Edits to an antibody Fv against PF1875

The target is the putative type 4B encapsulin shell protein PF1875 from Pyrococcus furiosus.

Target sequence: MENNNIMSQVKEIIEAAIKELEDDGFEPDIILAGPIFIRYLPEDVRLKVYEIEELGSDAIIADSKYLGQIKKAAKRISIDPLLQEKEWEKIIEEIPTQE

Starting heavy (HC) and light (LC) chains, each numbered sequentially: VH: EVQLVESGGGLVQPGGSLRLSCAASGFIFELYDMNWVRQAPGKGLEWVGEIGSESKGGTTHYAESVKGRFTISRDDSKNSLYLQMNSLKTEDTAVYYCARLQVYFPFLPNPSFWKDPWGQGTTVTVSS VL: DIVMTQTPLSLSVTPGQPASISCKSSQSLVDLDGDDLLNWVLQKPGQSPQRLIYEASNRDSGVPDRFSGSGSGTDFTLKISRVEAEDVGVYYCMQTLTPPTFGQGTKLEIK

Predicted complex (target, then binder):
């Protein structure tokens, strides 16, 4: 169930990356995603998904027409900050509260 | 691991035809432009032609020396690249390499993505 | 087509000494990112080519740091700070801004 909250945040990160690429004049159509990232990938993503094991918790959103040519046509994003935030929330909850 | 394996080379007479194949593995073949490069005996590397990825419409480009005689094609479902060579001349004698010359993923320092993806080559000999 | 011109075409070097290879292109190799799409490729005797340097100055994984690339625009240089016996072979510059083209090659030998 915690996956739904992370998925919503991942959707926002993906949409922000798409908008940045579109503002730069690109037409993002693919996402190259690590297996950890894919676990939290929203089902309604319209980009074509390719799994890349070495990406882990990261993904690259890209305009495939410029793949391997123009670096600005791709954006690397990560869910590590979201996962690290959840780890801290667990640590804080385990600390006894002083009453 | 990234691998490219050429096959189909052999001895052929001038005016003949030959079809080379290249089997790819270890990378997402459909996302990359693919190239044929040849090397005549004792000579340097010569680019033969390219075929773009599907997102680029599969557009082909050829060196002037082979234009009209050679045709590059690909089958992404089989991870395969092909070179159809027609009207062969003695100067087409060479080792033919398939190659991925596109550099991508500058944000991924993992060596397995960046290995130099040239095949071992297949020899074409055009002789009477 | 972009013409790539290498100098020298042959180089004989005493082990431990430096080597330098020049590559000039007929047109600028700078892409939309501002990167130079110039590669250095080594073909060792009896082997397939292997890339050493991409984007003019970036070493591929596993390439020793005695290899360095420099230059921009139309003028590029590959340097080997201390040549070793394993460095023998033919070095090519190759551009990938347009359909790829190669320099003539520079044969490196040990004196």
């Amino acid at each position: 169930m915690e996956n739904n909250n992370i998925m919503s945040q991942v959707k926002e990160i993906i949409e922000a990356a798409i908008k940045e690429l579109e503002d730069d004049g690109f037409e993002p159509d693919i996402i190259l995603a690590g297996p950890i990232f894919i676990r939290y990938l929203p089902e309604d993503v319209r980009l074509k998904v390719y799994e890349i094991e070495e990406l882990g918790s990261d993904a690259i959103i890209a305009d495939s027409k410029y793949l391997g040519q123009i670096k600005k046509a791709a954006k690397r994003i990560s869910i590590d900050p979201l996962l690290q935030e959840k780890e801290w929330e667990k640590i804080i909850e385990e600390i006894p509260t002083q009453e | 691991e990234v691998q490219l394996v050429e096959s189909g080379g052999g001895l052929v007479q001038p005016g003949g035809s030959l079809r080379l194949s290249c089997a790819a593995s270890g990378f997402i073949f459909e996302l990359y432009d693919m190239n044929w490069v040849r090397q005549a005996p004792g000579k340097g590397l010569e680019w033969v032609g390219e075929i773009g990825s599907e997102s680029k419409g599969g557009t082909t480009h050829y060196a002037e020396s082979v234009k009209g005689r050679f045709t590059i094609s690909r089958d992404d479902s089989k991870n395969s690249l092909y070179l159809q060579m027609n009207s062969l001349k003695t100067e087409d004698t060479a080792v033919y390499y398939c190659a991925r010359l596109q550099v991508y993923f500058p944000f991924l320092p993992n060596p397995s993505f960046w290995k130099d993806p040239w095949g071992q080559g297949t020899t074409v000999t055009v002789s009477s | 087509d972009i013409v790539m011109t290498q100098t020298p075409l042959s180089l004989s070097v005493t082990p431990g000494q430096p080597a330098s290879i020049s590559c000039k292109s007929s047109q600028s190799l700078v892409d939309l990112d501002g990167d130079d799409l110039l590669n250095w490729v080594l073909q060792k005797p009896g082997q397939s080519p292997q890339r050493l340097i991409y984007e003019a100055s970036n070493r591929d994984s596993g390439v020793p740091d005695r290899f360095s690339g420099s230059g921009s625009g139309t003028d590029f240089t590959l340097k080997i700070s201390r040549v070793e016996a394993e460095d023998v072979g033919v070095y090519y510059c190759m551009q990938t801004l347009t359909p790829p083209t190669f320099g003539q090659g520079t044969k490196l030998e040990i004196k």

All structures here are computed rather than measured, so every effect on binding is a prediction.

1. The first variant changes HC serine 55 to leucine. The serine hydrogen-bonds to target Ser64 and touches Lys65. Predicted binding is about the same, and the starting sequence remains the working design. The binder shifts, bringing leucine against target Leu32, Tyr50 and Leu67 while HC Glu30 loses its salt bridge to target Lys48. New hydrophobic contact may offset the lost polar bonds.

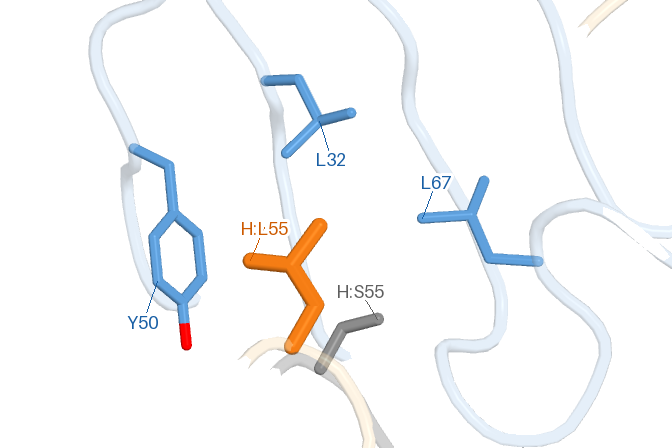
HC serine 55 to leucine (old side chain gray, new orange) with target Leu32, Tyr50 and Leu67 (blue), the old binder overlaid on the new pose. Only one of the repeated predictions is pictured each time, with dashes for its possible hydrogen bonds; some don't hold up in repeat predictions, and the text doesn't count them.

2. LC glutamate 55, which forms a salt bridge with target Lys71, changes to glutamine. The modelled interface holds level, and the edit is not kept. Glutamine only grazes Lys71, so this bridge seems dispensable, perhaps because LC Asp35 also pairs with that lysine.

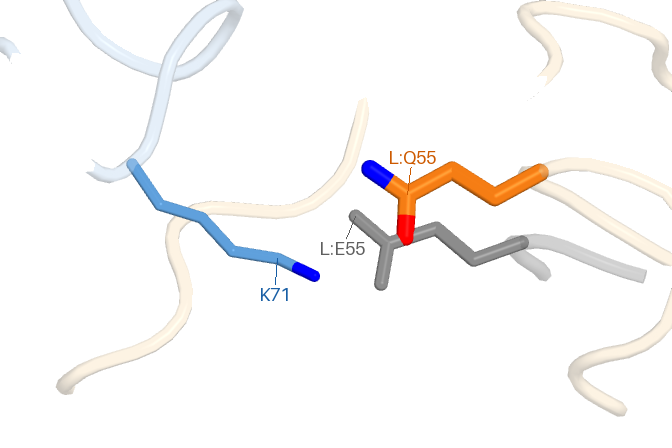
LC glutamate 55 to glutamine, with target Lys71.

3. The edit is LC aspartate 33 to tyrosine. The aspartate lies against target Ile70 and Lys71 and hydrogen-bonds to the backbone of Lys71 and Lys72. The variant is predicted to bind more weakly and is dropped. In a shifted pose, tyrosine bonds to the target backbone from Gln69 to Lys71, but the Lys72 bond and the LC Glu55 salt bridge disappear. A small acid probably suits this lysine-bearing stretch better than a bulky ring.

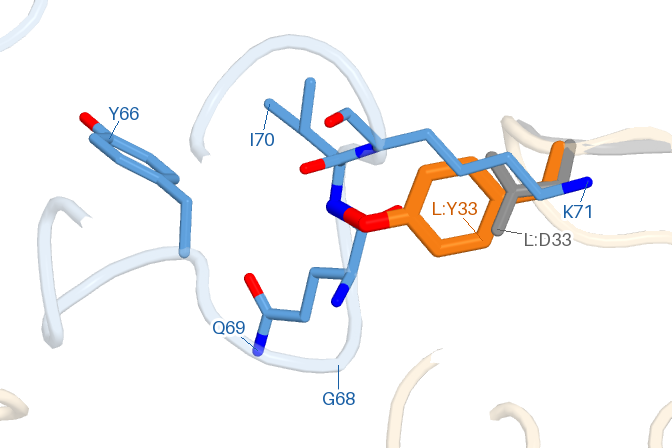
LC aspartate 33 to tyrosine, with target Tyr66 and Gly68 to Lys71, the old binder overlaid on the new pose.

4. HC phenylalanine 105, which has no consistent target contact, changes to tyrosine. Predicted stability is essentially unchanged, and phenylalanine stays. Tyrosine meets target Leu67 and hydrogen-bonds to the Gly68 backbone, a gain that may only repay the cost of removing water from its hydroxyl.

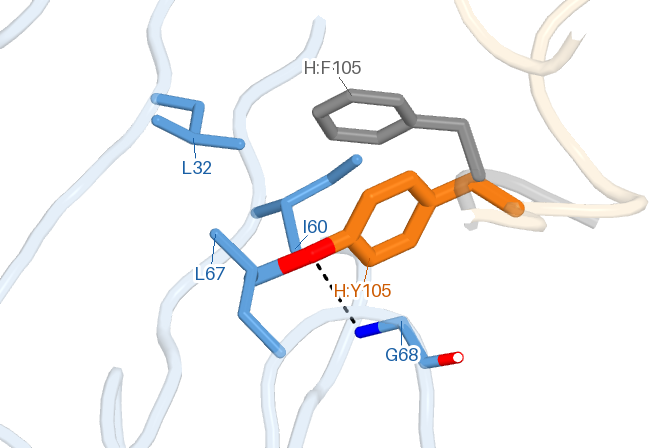
HC phenylalanine 105 to tyrosine, with target Leu32, Ile60, Leu67 and Gly68.

5. This variant combines HC glutamine 102 to tyrosine, HC phenylalanine 107 to isoleucine and LC aspartate 33 to phenylalanine. On the target, the glutamine skims Leu67 to Gln69, the phenylalanine contacts Arg76, and the aspartate holds the Lys71 and Lys72 backbone. The modelled interface deteriorates, and none is kept. The tyrosine reaches target Gln69 and the isoleucine adds target Leu55 and Ile60, but LC Phe33 makes neither backbone bond. That loss is a plausible cause, though it is not isolated.

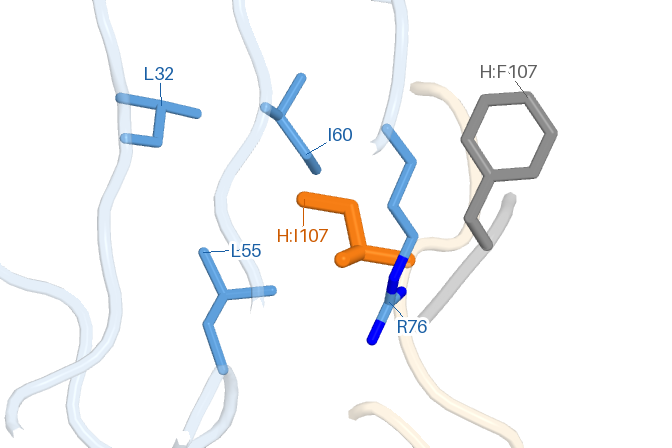
HC phenylalanine 107 to isoleucine, with target Leu32, Leu55, Ile60 and Arg76.

6. HC leucine 108 changes to glutamine and HC phenylalanine 113 to arginine. The old residues rest on target Leu55 and Ile52, respectively. Binding is predicted to be similar, so the working design stands. Glutamine makes no lasting contact, while arginine forms a salt bridge with target Glu54 that may balance the lost packing.

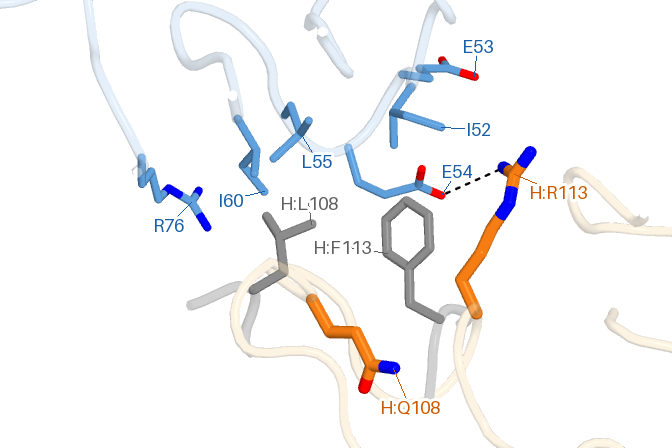
HC leucine 108 to glutamine and phenylalanine 113 to arginine, with target Ile52, Glu54 and Leu55.

7. The edits are HC valine 103 to threonine and HC leucine 108 to serine. The valine brushes target Gly68 and Gln69, and the leucine touches target Leu55. The pair leaves predicted binding much as it was and is set aside. Neither new residue engages the target appreciably, again suggesting that HC Leu108 contributes little.

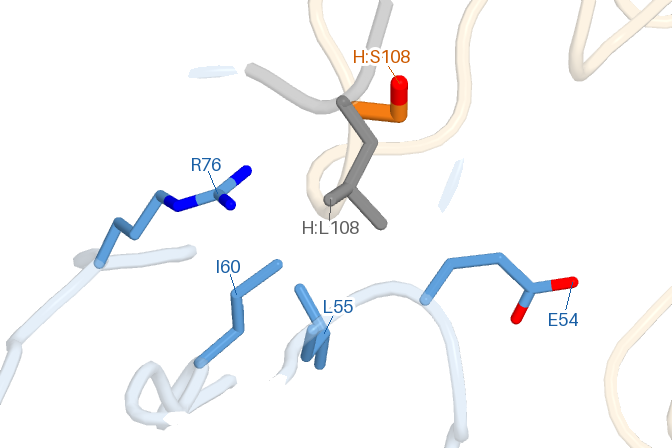
HC leucine 108 to serine, with target Glu54, Leu55, Ile60 and Arg76.

8. HC lysine 56, which lies against target Lys65, changes to isoleucine, and LC glutamate 55, paired with target Lys71, to aspartate. The combination is predicted to destabilize the complex and is dropped. Isoleucine scarcely reaches Lys65, and the shorter acid loses the salt bridge. Since variant 2 tolerates losing that bridge, the cost may lie with the isoleucine or with an unpaired aspartate.

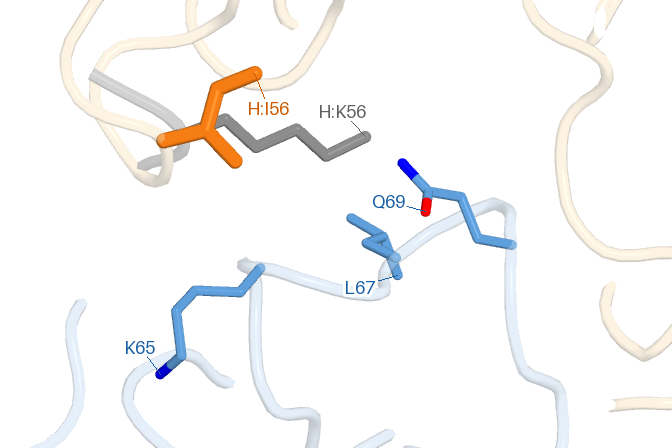
HC lysine 56 to isoleucine, with target Lys65, Leu67 and Gln69.

9. LC aspartate 31 changes to threonine and LC aspartate 33 to glutamine. The former grazes target Gln69 and Ile70, and the latter bonds to the Lys71 and Lys72 backbone. The modelled interface probably deteriorates, and both aspartates stay. Threonine remains peripheral, while glutamine touches target Ile70 and Lys72 without the backbone bonds, whose loss could account for a decline.

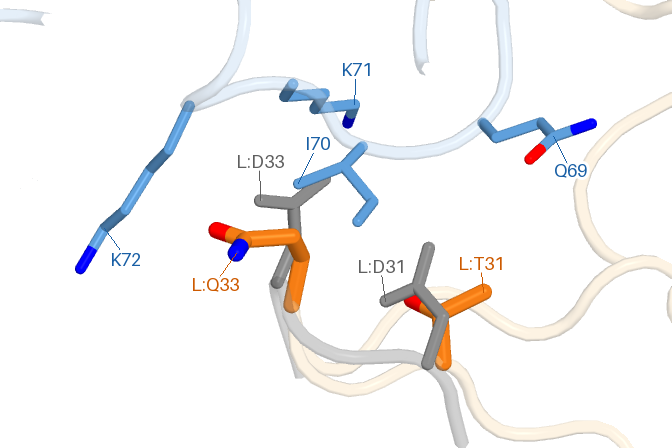
LC aspartate 31 to threonine and aspartate 33 to glutamine, with target Gln69 to Lys72.

10. HC serine 55 to leucine is combined with HC glutamine 102 to lysine. The serine bonds to target Ser64, and the glutamine skims Leu67 to Gln69. The variant is predicted to bind slightly more tightly and becomes the working design. Leucine now sits against target Ile30, Tyr50 and Ser64, while lysine only brushes Gly68 and Gln69. This seating may bury the leucine better, but leucine alone makes no clear difference in variant 1, so the gain is assigned to the pair.

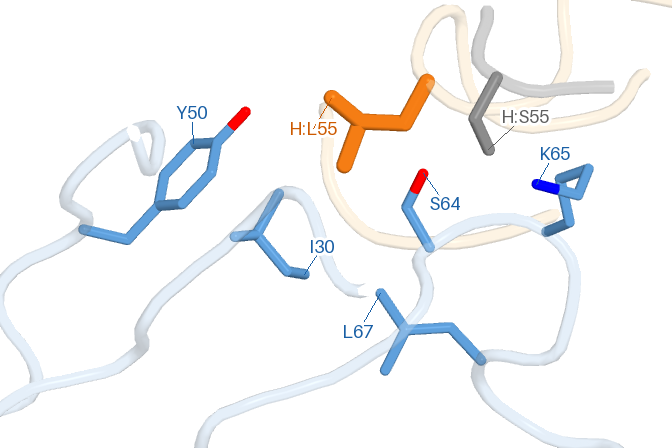
HC serine 55 to leucine, with target Ile30, Tyr50 and Ser64.

11. The edits, all in HC, are glycine 52 to arginine, lysine 56 to proline and valine 103 to threonine. The glycine has no regular target partner, and the valine grazes target Gly68. The lysine touches target Ser64, Lys65 and Leu67, bonding to the Leu67 backbone. The set is predicted to stabilize the complex and is carried forward. Arginine hydrogen-bonds to the target Lys65 backbone, proline keeps contact with Ser64 and Lys65, and threonine stays marginal. The new bond and a stiffer loop may both help, but their shares are unresolved.

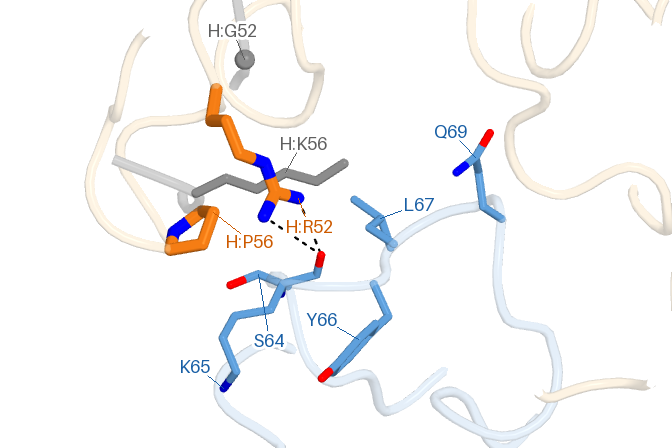
HC glycine 52 to arginine and lysine 56 to proline, with target Ser64 to Leu67 and Gln69.

12. HC tyrosine 104, which rests on target Leu67 and Gly68, changes to tryptophan. This variant is predicted to bind more weakly, so tyrosine stays. Tryptophan leaves both partners for target Lys71, and HC Pro56 loses contact with target Ser64. The larger ring probably does not fit where tyrosine sits.

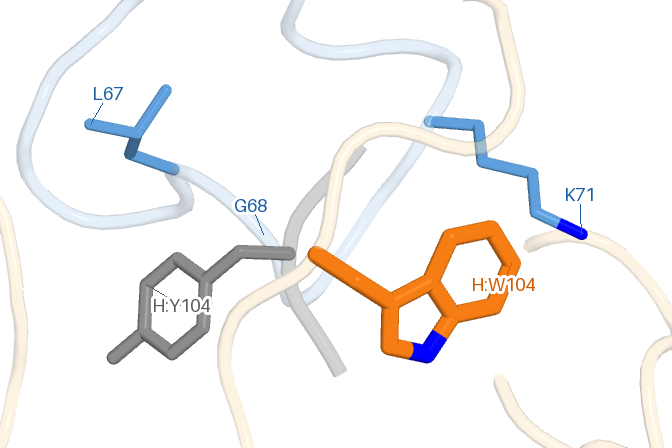
HC tyrosine 104 to tryptophan, with target Leu67, Gly68 and Lys71.

13. LC aspartate 31, in faint contact with target Gln69 and Ile70, changes to asparagine. The modelled interface improves, and the edit joins the working design. Asparagine hydrogen-bonds to the target Gln69 backbone. Its amide can donate a hydrogen bond where aspartate cannot, which likely explains a gain with almost no change in size.

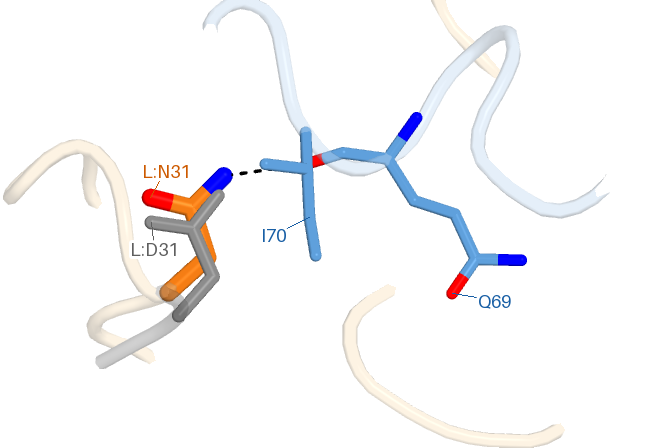
LC aspartate 31 to asparagine, with target Gln69 and Ile70.

14. HC aspartate 116, which lacks a stable target contact, changes to serine. Predicted binding hardly moves, and the edit is left out. Serine also has no target partner, and small gains and losses elsewhere may cancel.

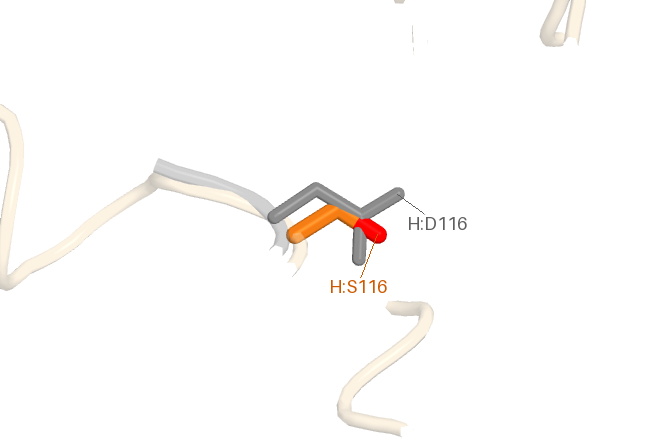
HC aspartate 116 to serine, with no target residue near enough to draw.

15. This variant changes HC leucine 55 to valine, HC threonine 103 to serine and HC phenylalanine 105 to aspartate. On the target, the leucine contacts Ile30 and Ser64, the threonine brushes Gly68, and the phenylalanine now lies against Leu32 and Leu67. The edits are predicted to destabilize the complex and are discarded. The binder shifts, valine meets target Leu32, Tyr50 and Leu67, and neither serine nor aspartate holds a contact. HC Glu30 also loses its bonds to target Lys48 and Tyr50. Replacing a ring with a charge beside hydrophobic residues is a likely contributor, though it is not tested alone.

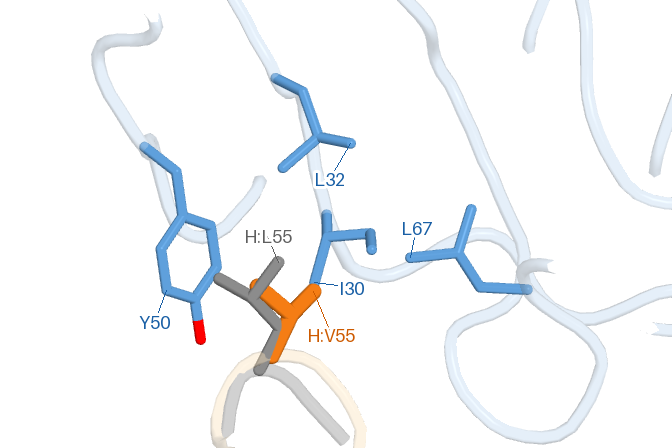
HC leucine 55 to valine, with target Ile30, Leu32, Tyr50 and Leu67, the old binder overlaid on the new pose.

16. LC aspartate 36, which makes no persistent target contact, changes to asparagine. The complex is predicted to be about as stable, and aspartate stays. Asparagine likewise finds no target partner, so this charge appears to matter little.

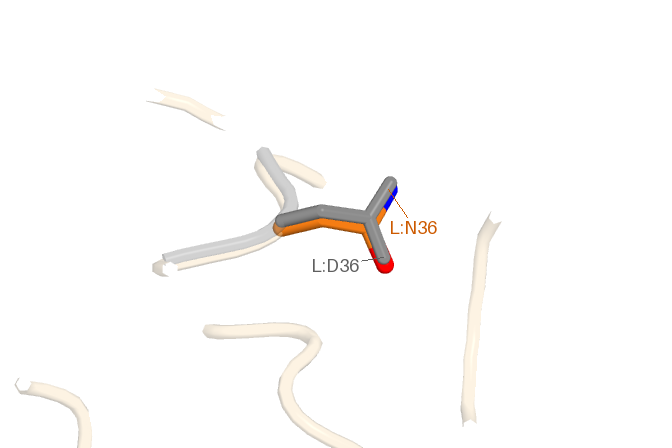
LC aspartate 36 to asparagine, with no target residue near enough to draw.

The best design overall is variant 13, which carries HC Arg52, Leu55, Pro56, Lys102 and Thr103 together with LC Asn31. It is predicted to bind far more tightly than the starting design, and its interface is modelled with confidence.

Final sequence: VH: EVQLVESGGGLVQPGGSLRLSCAASGFIFELYDMNWVRQAPGKGLEWVGEIRSELPGGTTHYAESVKGRFTISRDDSKNSLYLQMNSLKTEDTAVYYCARLKTYFPFLPNPSFWKDPWGQGTTVTVSS VL: DIVMTQTPLSLSVTPGQPASISCKSSQSLVNLDGDDLLNWVLQKPGQSPQRLIYEASNRDSGVPDRFSGSGSGTDFTLKISRVEAEDVGVYYCMQTLTPPTFGQGTKLEIK

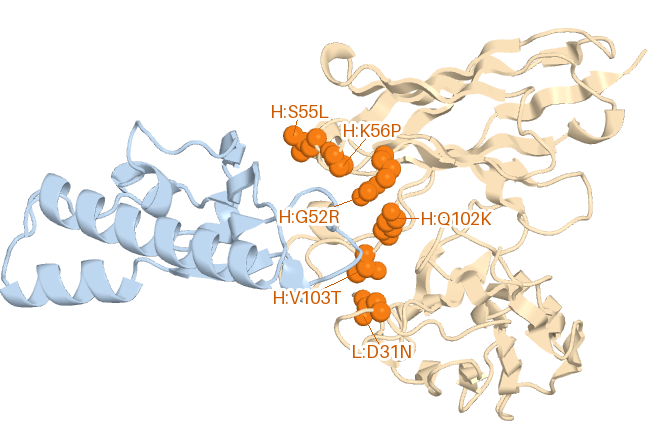
The whole final complex, with the target pale blue, the binder pale orange and side chains that differ from the start as orange spheres.

The predictions favor a binder that follows the target backbone from Ser64 to Lys72 with well-placed polar groups. LC position 33 is best served by aspartate, which bonds to the backbone of target Lys71 and Lys72, and LC position 31 by a small amide that bonds at target Gln69. HC Arg52 and Pro56, favored as part of a set, engage target Ser64 and Lys65, while HC Lys102 lies along target Gly68 and Gln69. LC Asp35 and Glu55 pair with target Lys71, although glutamine can replace the glutamate.

The models also favor nonpolar cover for the target's hydrophobic residues: HC Leu55 on target Ile30, HC Leu31 and Phe105 around target Leu32, HC Tyr104 on target Leu67, and HC Ile28 and Phe113 on target Ile52. Alongside these, HC Glu30 bonds to target Lys48 and Tyr50, and HC Asn110 to target Glu54, though neither position is tested by an edit. HC positions 108 and 116 and LC position 36 tolerate the neutral polar residues tried.

The predictions argue against replacing LC Asp33 with a larger neutral residue or enlarging HC Tyr104 to tryptophan. With less certainty, because the edits come in groups, they disfavor aspartate at HC position 105 and the pairing of HC Ile56 with LC Asp55. Added contacts alone do not reliably improve predicted binding to this target.